# Designing a nanobody against a predicted peroxiredoxin

This site asks a binder to cover exposed hydrophobic side chains while satisfying the charges and backbone groups around them. The target, a predicted peroxiredoxin, presents them on a mixture of strands, helices and loops. All structures and binding outcomes here come from computation, not measurement.

Target sequence: MTTHYDYVGTIFENETNPNKPTVAFTLANKVLEKGYSATILLMVDAVSLAIPGKVDNIDIGTPFGGLKALQEAFIEKGGKILVCKACMVHNKITPEQIDSRFDIIDGGEVIDLIMNAKGSLQIS

Starting nanobody: QVQLVESGGGLVQAGGSLRLSCAASGIKILLYEVAWYRQDPGKQRALVARIIGVKRIEYDDSVKGRFTISRDNAKNTVHLQMNSLKPEDTAVYYCNADRPFKRLNYWGQGTQVTVSS

Computed backbone of the complex, before any changes:
């Protein structure tokens, strides 16, 4: 991998604890607004958020935006959403079931991502 | 079918300017890291400028301050504004779109830039 991303925001929780994905995408958008590159890494239960429609109705209320809008803004600003392959397999999620704009990465790539970043934040 | 088509190359005198354009079809460049490379005869392609995401931009030191890379995600285009051109900027310039985590990497056919003294 010849490109290093500045920021990794890791999410472990899905729609059953919607505050955590919401805060993670809020901060990741701020990273992009400051001119850094940013990734969001979906792991553990959060891999289910990669299924189209899962984030559409998540809205935890003011002062936060809805998660769908935050995710769309992140992608529009050039953010990368990455999904842990082993976690997908464990949750019985296939590559065909996830949003085609997201990319699937293995454990080696997860470690490379984190070790090459300028900063990371795990919101679990 | 994915295509990247460069345009805007040509012959220009030293000190002049050119604007290279790259039109993409078959992909949405928003999902890709985009770059311009150059190739001299008998040499490997070398990075000139790259955009990672939308705002993070990297330039080769030799072009810093003279060249500006930009992208228009709505029009699906990439550009390289080349100012204060020097004879050593003479090369074939290639547009590149890379999506490393999907292992997709596309190249244009190249456009010749020739700078005369």
């Amino acid at each position: 991998m010849t490109t290093h991303y500045d920021y990794v925001g890791t999410i472990f929780e899905n729609e059953t604890n919607p505050n955590k994905p919401t805060v993670a995408f809020t901060l990741a958008n701020k990273v992009l607004e400051k001119g850094y590159s940013a990734t969001i890494l979906l792991m553990v239960d959060a891999v289910s958020l990669a299924i189209p429609g899962k984030v559409d109705n998540i809205d935890i209320g003011t002062p936060f935006g809805g998660l769908k809008a935050l995710q769309e803004a992140f992608i529009e600003k050039g953010g990368k959403i990455l999904v842990c392959k082993a976690c997908m397999v464990h949750n019985k999620i296939t590559p065909e079931q996830i949003d085609s704009r997201f990319d699937i990465i293995d454990g080696g790539e997860v470690i490379d991502l984190i070790m090459n970043a300028k900063g990371s934040l795990q919101i679990s | 079918q994915v295509q990247l088509v460069e345009s805007g190359g040509g012959l220009v005198q030293a000190g002049g300017s050119l604007r290279l354009s790259c039109a993409a079809s078959g992909i949405k460049i928003l999902l890709y890291e985009v770059a311009w490379y150059r190739q001299d005869p008998g040499k490997q392609r070398a990075l000139v400028a790259r955009i990672i995401g939308v705002k993070r931009i990297e330039y080769d030191d030799s072009v810093k301050g003279r060249f500006t890379i930009s992208r228009d995600n709505a029009k699906n285009t990439v550009h390289l504004q080349m100012n204060s051109l020097k004879p050593e900027d003479t090369a074939v310039y290639y547009c590149n779109a890379d999506r490393p985590f999907k292992r997709l990497n596309y190249w244009g056919q190249g456009t010749q830039v020739t700078v005369s003294s």

Numbering is sequential along each chain, not by an antibody scheme. At the start, CDR1 lies against target I75, E76 and R101, CDR2 spans the target's N-terminal loop, G35 and K77, and CDR3 covers target Y5, L82, D103 and I105. Each mutant is compared with the working design, the best so far.

## 1. R56N

With R56N in CDR2, predicted binding is weaker, so the starting design stays. Arginine forms a salt bridge with target D6 and hydrogen bonds to target S37 and the H4 backbone. Asparagine hydrogen bonds to target D6 and the G35 backbone and rests against Y36 and S37. These neutral contacts probably cannot replace the charge pair.

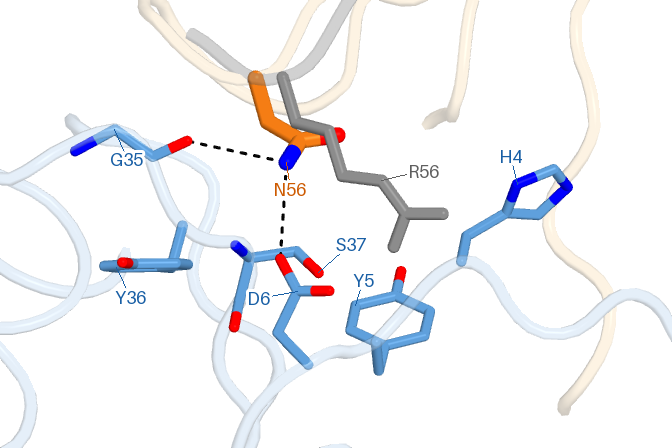
R56N, with the old side chain in gray, the new one in orange and target residues including H4, D6, G35 and S37 in blue. Each close-up shows one of several predicted models, with close polar atoms joined by dashes; the description keeps to bonds found in a majority of the models.

## 2. I52Y + F101Y

I52Y + F101Y is predicted to improve binding and becomes the working design. In CDR2, Y52 keeps isoleucine's contacts with target T3 and Y5, adds H4 and S37, and hydrogen bonds to the H4 backbone. In CDR3, Y101 covers the same patch as phenylalanine and also reaches target E109 and L113.

Binder R56 gives up its hydrogen bonds to target H4 and S37, while binder R103 gains one to the target I104 backbone. This mutant alone cannot divide the credit between the tyrosines.

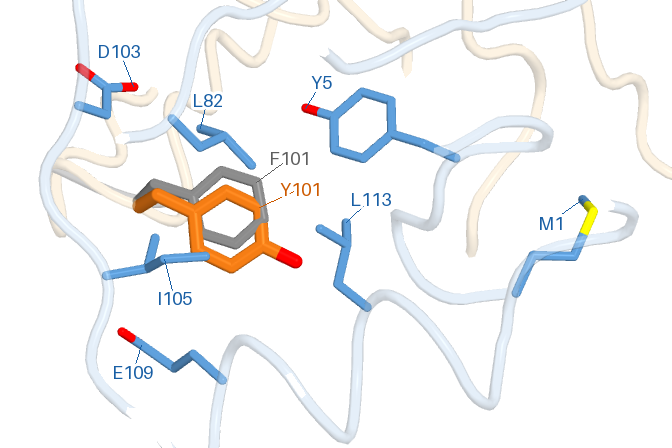
F101Y among target Y5, L82, D103, I105, E109 and L113.

## 3. R50H + K55L

The calculation strongly disfavors R50H + K55L, and neither change is kept. Binder position 50 only grazes the target with either side chain. K55 hydrogen bonds to the backbone of target E33, which a leucine side chain cannot do, although it still touches target G35. That lost bond is a plausible cause, but the two CDR2 changes are not separated here.

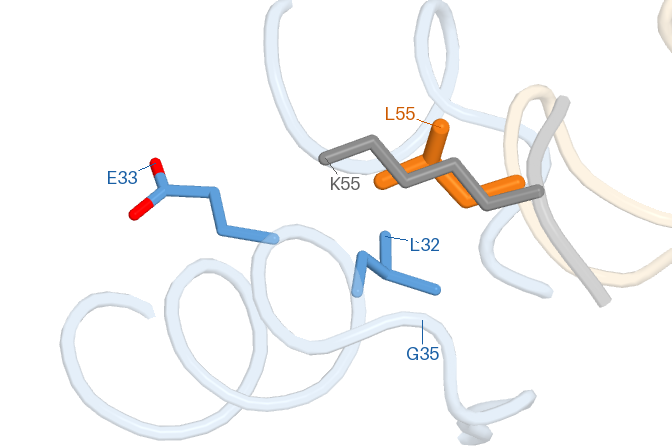
K55L beside target L32, E33 and G35.

## 4. V54K

V54K is expected to help and joins the working design. Valine at this CDR2 position touches only target K77. Lysine keeps that contact and extends along the helix to form a salt bridge with target E76. Its flexible hydrocarbon stem and charged tip probably suit a spot that offers both packing and an acidic partner.

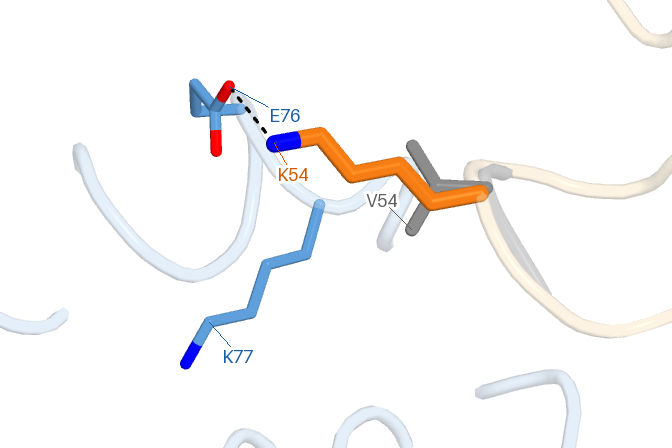
V54K beside target E76 and K77.

## 5. K54G + K102R

Predicted binding is much weaker with K54G + K102R, so the pair is dropped. Glycine gives up the salt bridge to target E76 and hardly meets K77. In CDR3, R102 makes more contact than the lysine it replaces, lying against target D103 and bonding to the target F102 backbone. Losing the K54 side chain is the likelier cause, though the effect of K102R is not isolated.

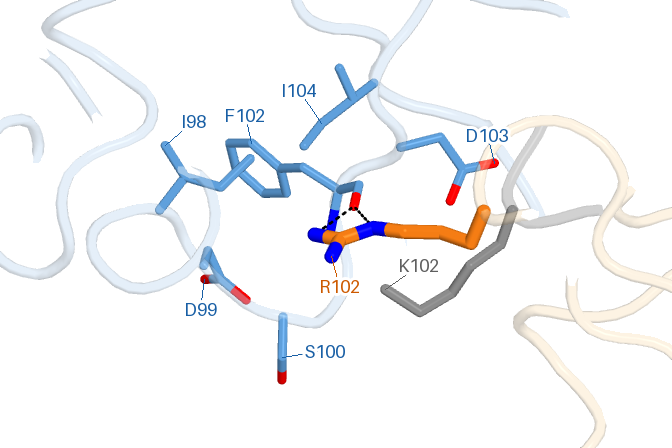
K102R near target S100, F102, D103 and I104.

## 6. Y52A

Y52A is predicted to impair binding severely, and tyrosine stays. Its ring lies against target T3, H4, Y5 and S37, whereas alanine makes no lasting contact. Binder E33 also loses its hydrogen bond to target Y5 and its salt bridge to target K80. The large side chain seems both to fill this space and to steady neighboring contacts.

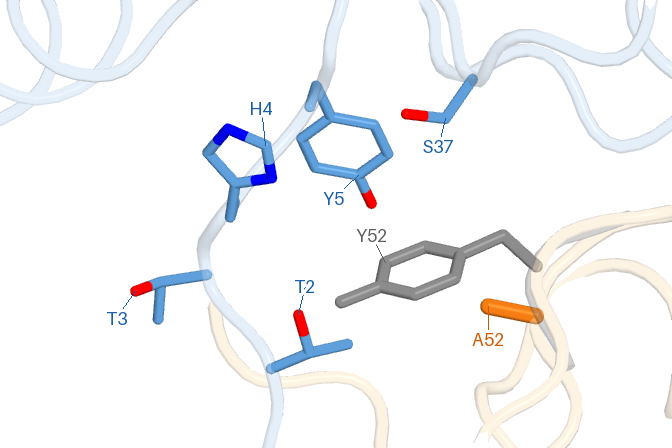
Y52A beside target T3, H4, Y5 and S37.

## 7. K54V + Y101F

K54V + Y101F restores two starting residues and is expected to hurt, so it is set aside. Valine retains contact with target K77 but loses E76. Phenylalanine keeps the hydrophobic patch but no longer reaches target E109. Mutant 4 suggests that reversing V54K could explain the decline by itself.

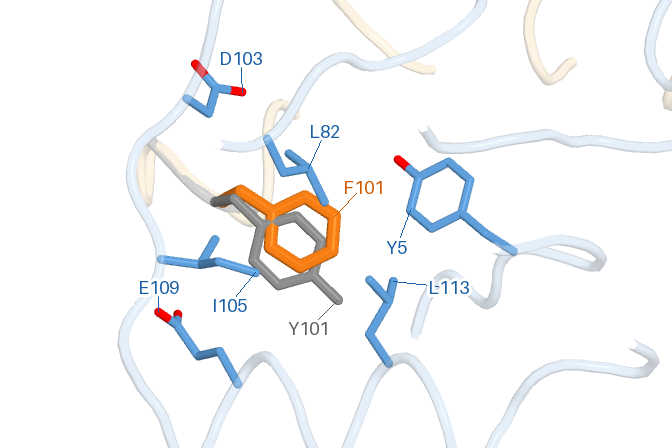
Y101F among target Y5, L82, I105, E109 and L113.

## 8. R56K + Y101F

R56K + Y101F leaves predicted binding about the same and is not adopted. Lysine preserves the salt bridge to target D6 and adds hydrogen bonds to target S37 and the H4 backbone. Phenylalanine again loses target E109 while holding the rest of the patch. Either both conservative changes are tolerated or their effects cancel.

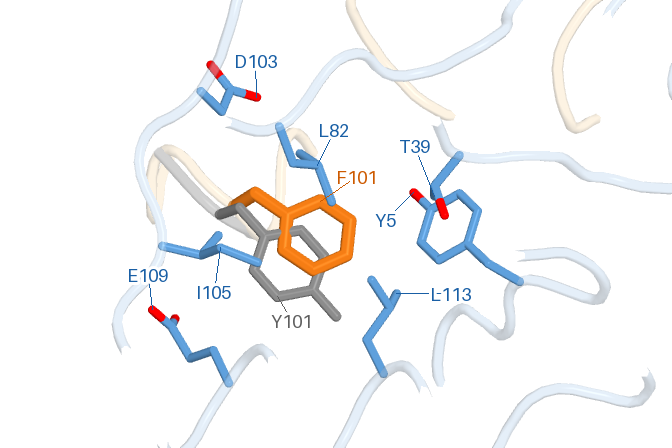
Y101F with target Y5, T39, L82, I105 and E109.

## 9. R56K

R56K alone also makes little difference to predicted binding, and arginine is retained. Both side chains pair with target D6 and touch target Y36. Given the asparagine result, positive charge appears to matter more than the group that carries it. Comparison with mutant 8 also suggests that the hydroxyl of binder Y101 adds little, at least alongside K56.

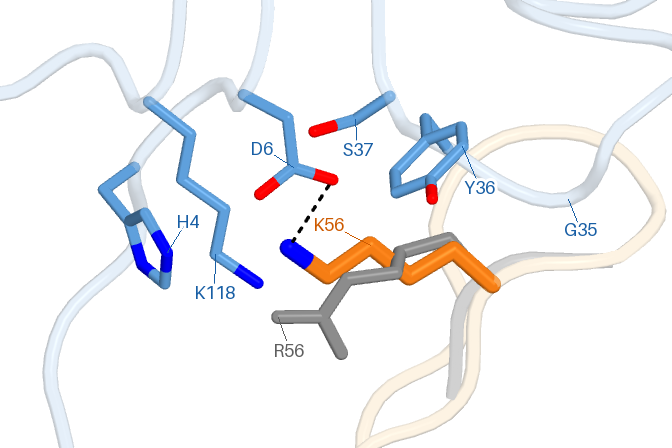
R56K near target D6, Y36, S37 and K118.

## 10. Y52I

The reversion Y52I is predicted to weaken binding and is not kept. Isoleucine touches only target Y5, giving up T3, S37 and the hydrogen bond to the H4 backbone. Binder E33 again loses its salt bridge with target K80. This isolates a predicted benefit of Y52. The penalty is smaller than for alanine, consistent with isoleucine filling part of the space.

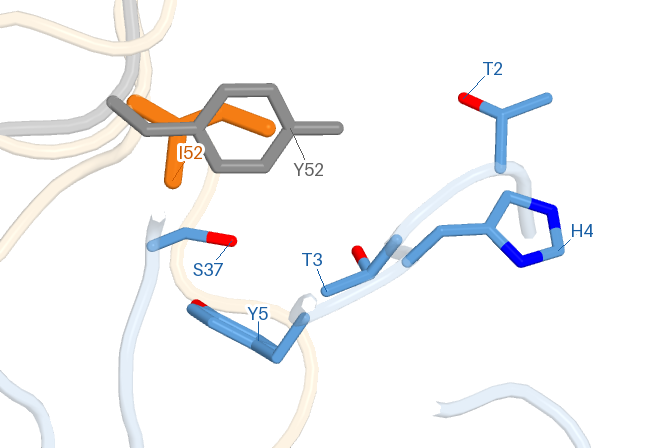
Y52I beside target T3, H4, Y5 and S37.

## 11. K28E + G53A

K28E + G53A is heavily disfavored by the calculation, and the working design stands. The mutant cannot be placed reliably on the target, so its contacts offer no explanation. Beforehand, binder K28 has no stable partner and binder G53 only brushes target K77 and G78. An added methyl might crowd or distort CDR2, or the charge reversal in CDR1 might be responsible.

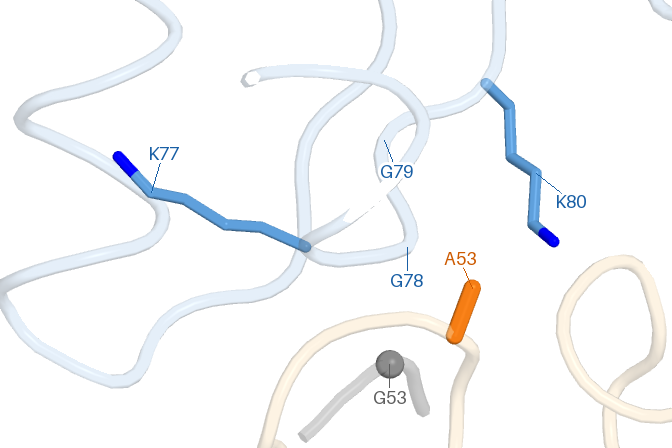
G53A laid onto the working design's pose, near target K77, G78, G79 and K80.

## 12. K54A + Y101F

K54A + Y101F is expected to hurt badly and is discarded. Alanine makes a backbone-to-backbone hydrogen bond with target K77 but lacks lysine's packing and its salt bridge to target E76. F101 still covers most of its patch. Since Y101F is tolerated in mutant 8, suspicion falls on K54A. The milder loss with valine in mutant 7 suggests that bulk counts here as well as charge.

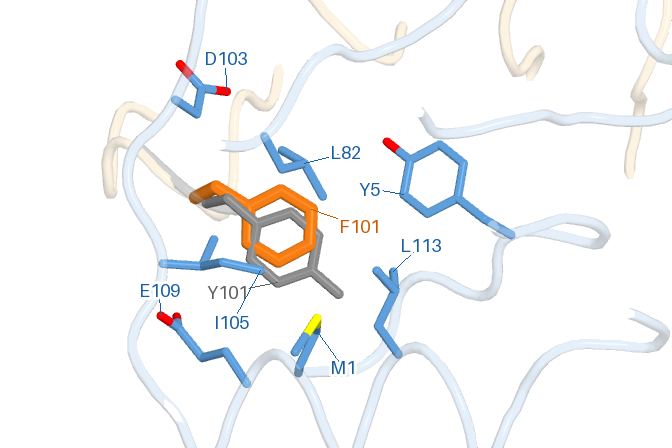
Y101F with target M1, Y5, L82, I105 and E109.

## 13. K55L

With K55L alone, predicted binding is far weaker, so lysine remains. Leucine settles against target L32 and K77, leaving G35 and the hydrogen bond to the target E33 backbone. The binder's own E33 also loses its salt bridge to target K80. The exposed backbone apparently needs a hydrogen bond donor more than hydrophobic cover. K55L could therefore account for mutant 3, leaving the effect of R50H unknown.

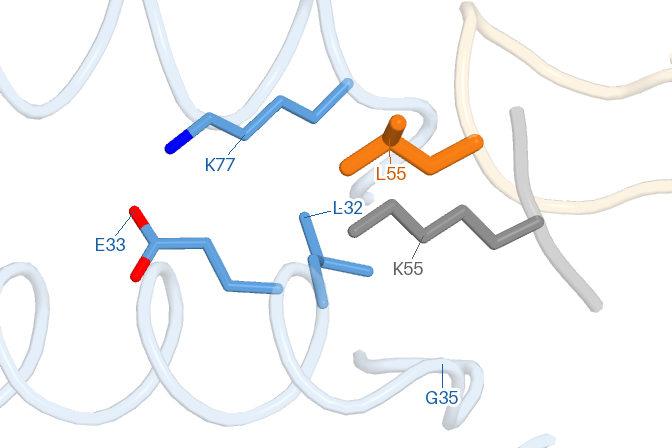
K55L near target L32, E33, G35 and K77.

## 14. L30N

L30N in CDR1 is predicted to weaken binding sharply and is not carried forward. Leucine sits against I75 and E76 on a target helix, while asparagine only skims them. Farther away, binder E33 and Y52 lose their packing against target Y5. Asparagine is close to leucine in size, so the loss probably reflects a need for nonpolar surface.

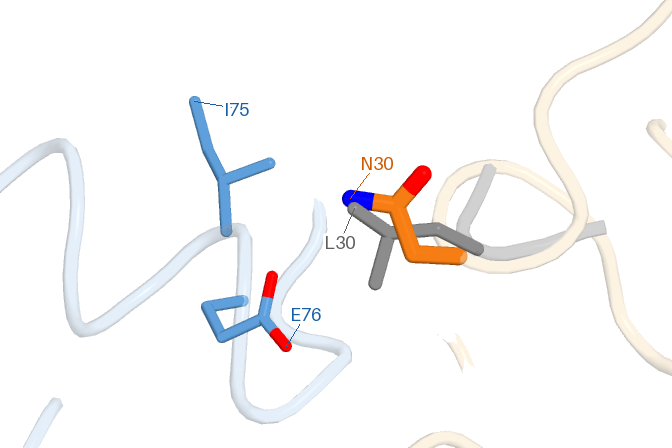
L30N beside target I75 and E76.

## 15. Y101L

The calculation strongly disfavors Y101L, and tyrosine is kept. Its ring spans target Y5, L82, D103, I105, E109 and L113, but the leucine mutant yields no dependable model from which to read new contacts. Because phenylalanine is tolerated, this patch likely needs a broad, flat aromatic ring, which a branched aliphatic side chain cannot imitate.

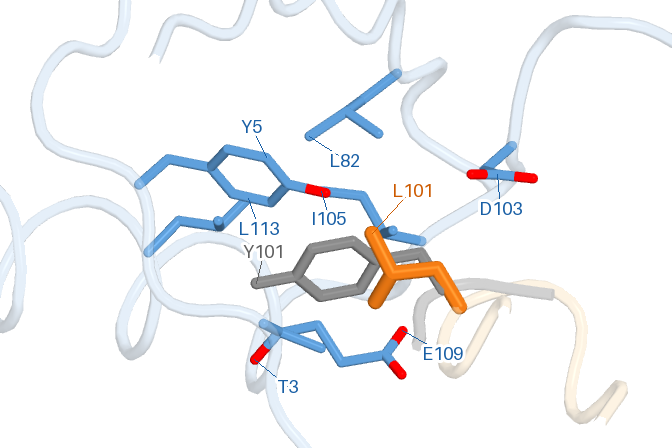
Y101L with target Y5, L82, D103, I105 and L113.

## 16. L30A

L30A is predicted to impair binding greatly, leaving the working design unchanged. Alanine falls short of target I75 and E76, where leucine rests, and makes only glancing contact with target G78. Together with L30N, this suggests that the position needs both reach and hydrophobic character.

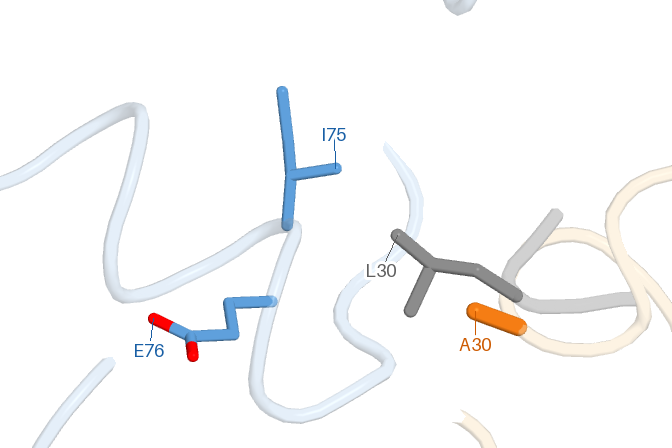
L30A beside target I75 and E76.

## What the target wants

The best design overall is I52Y + V54K + F101Y. Its predicted binding is stronger than that of the starting nanobody, and its interface is modelled with confidence.

Final nanobody: QVQLVESGGGLVQAGGSLRLSCAASGIKILLYEVAWYRQDPGKQRALVARIYGKKRIEYDDSVKGRFTISRDNAKNTVHLQMNSLKPEDTAVYYCNADRPYKRLNYWGQGTQVTVSS

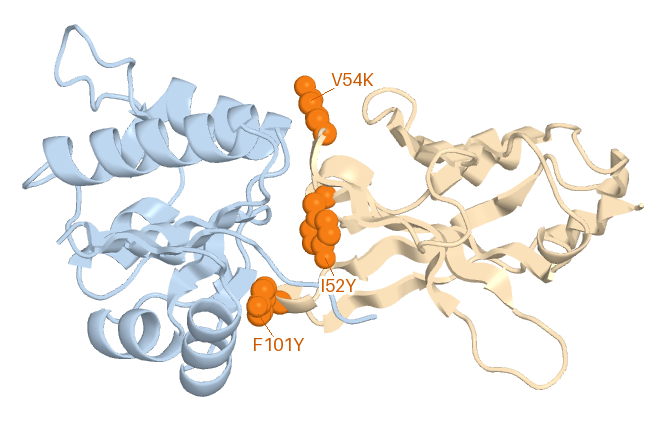
The final complex, with the target in pale blue, the binder in pale orange and the side chains from I52Y + V54K + F101Y as orange spheres.

The predictions favor substantial packing side chains in each binder loop: leucine at 30 against target I75 and E76, tyrosine at 52 along the target's N-terminal loop, and an aromatic ring at 101 over target Y5, L82 and I105. Tyrosine and phenylalanine both appear to serve at 101.

Around these, they favor positive side chains in CDR2, each with a specific partner: lysine at 54 for target E76, lysine at 55 for the target E33 backbone, and arginine or lysine at 56 for target D6. Binder E33, R99 and R103 form modelled salt bridges with target K80, D103 and E109, respectively, although no mutant tests them.

The calculations argue against shrinking binder positions 30, 52 or 54, placing asparagine at 30 or 56, and substituting leucine at 55 or 101. K28E + G53A is also disfavored as a pair, so residues with little direct contact should not be assumed free to change.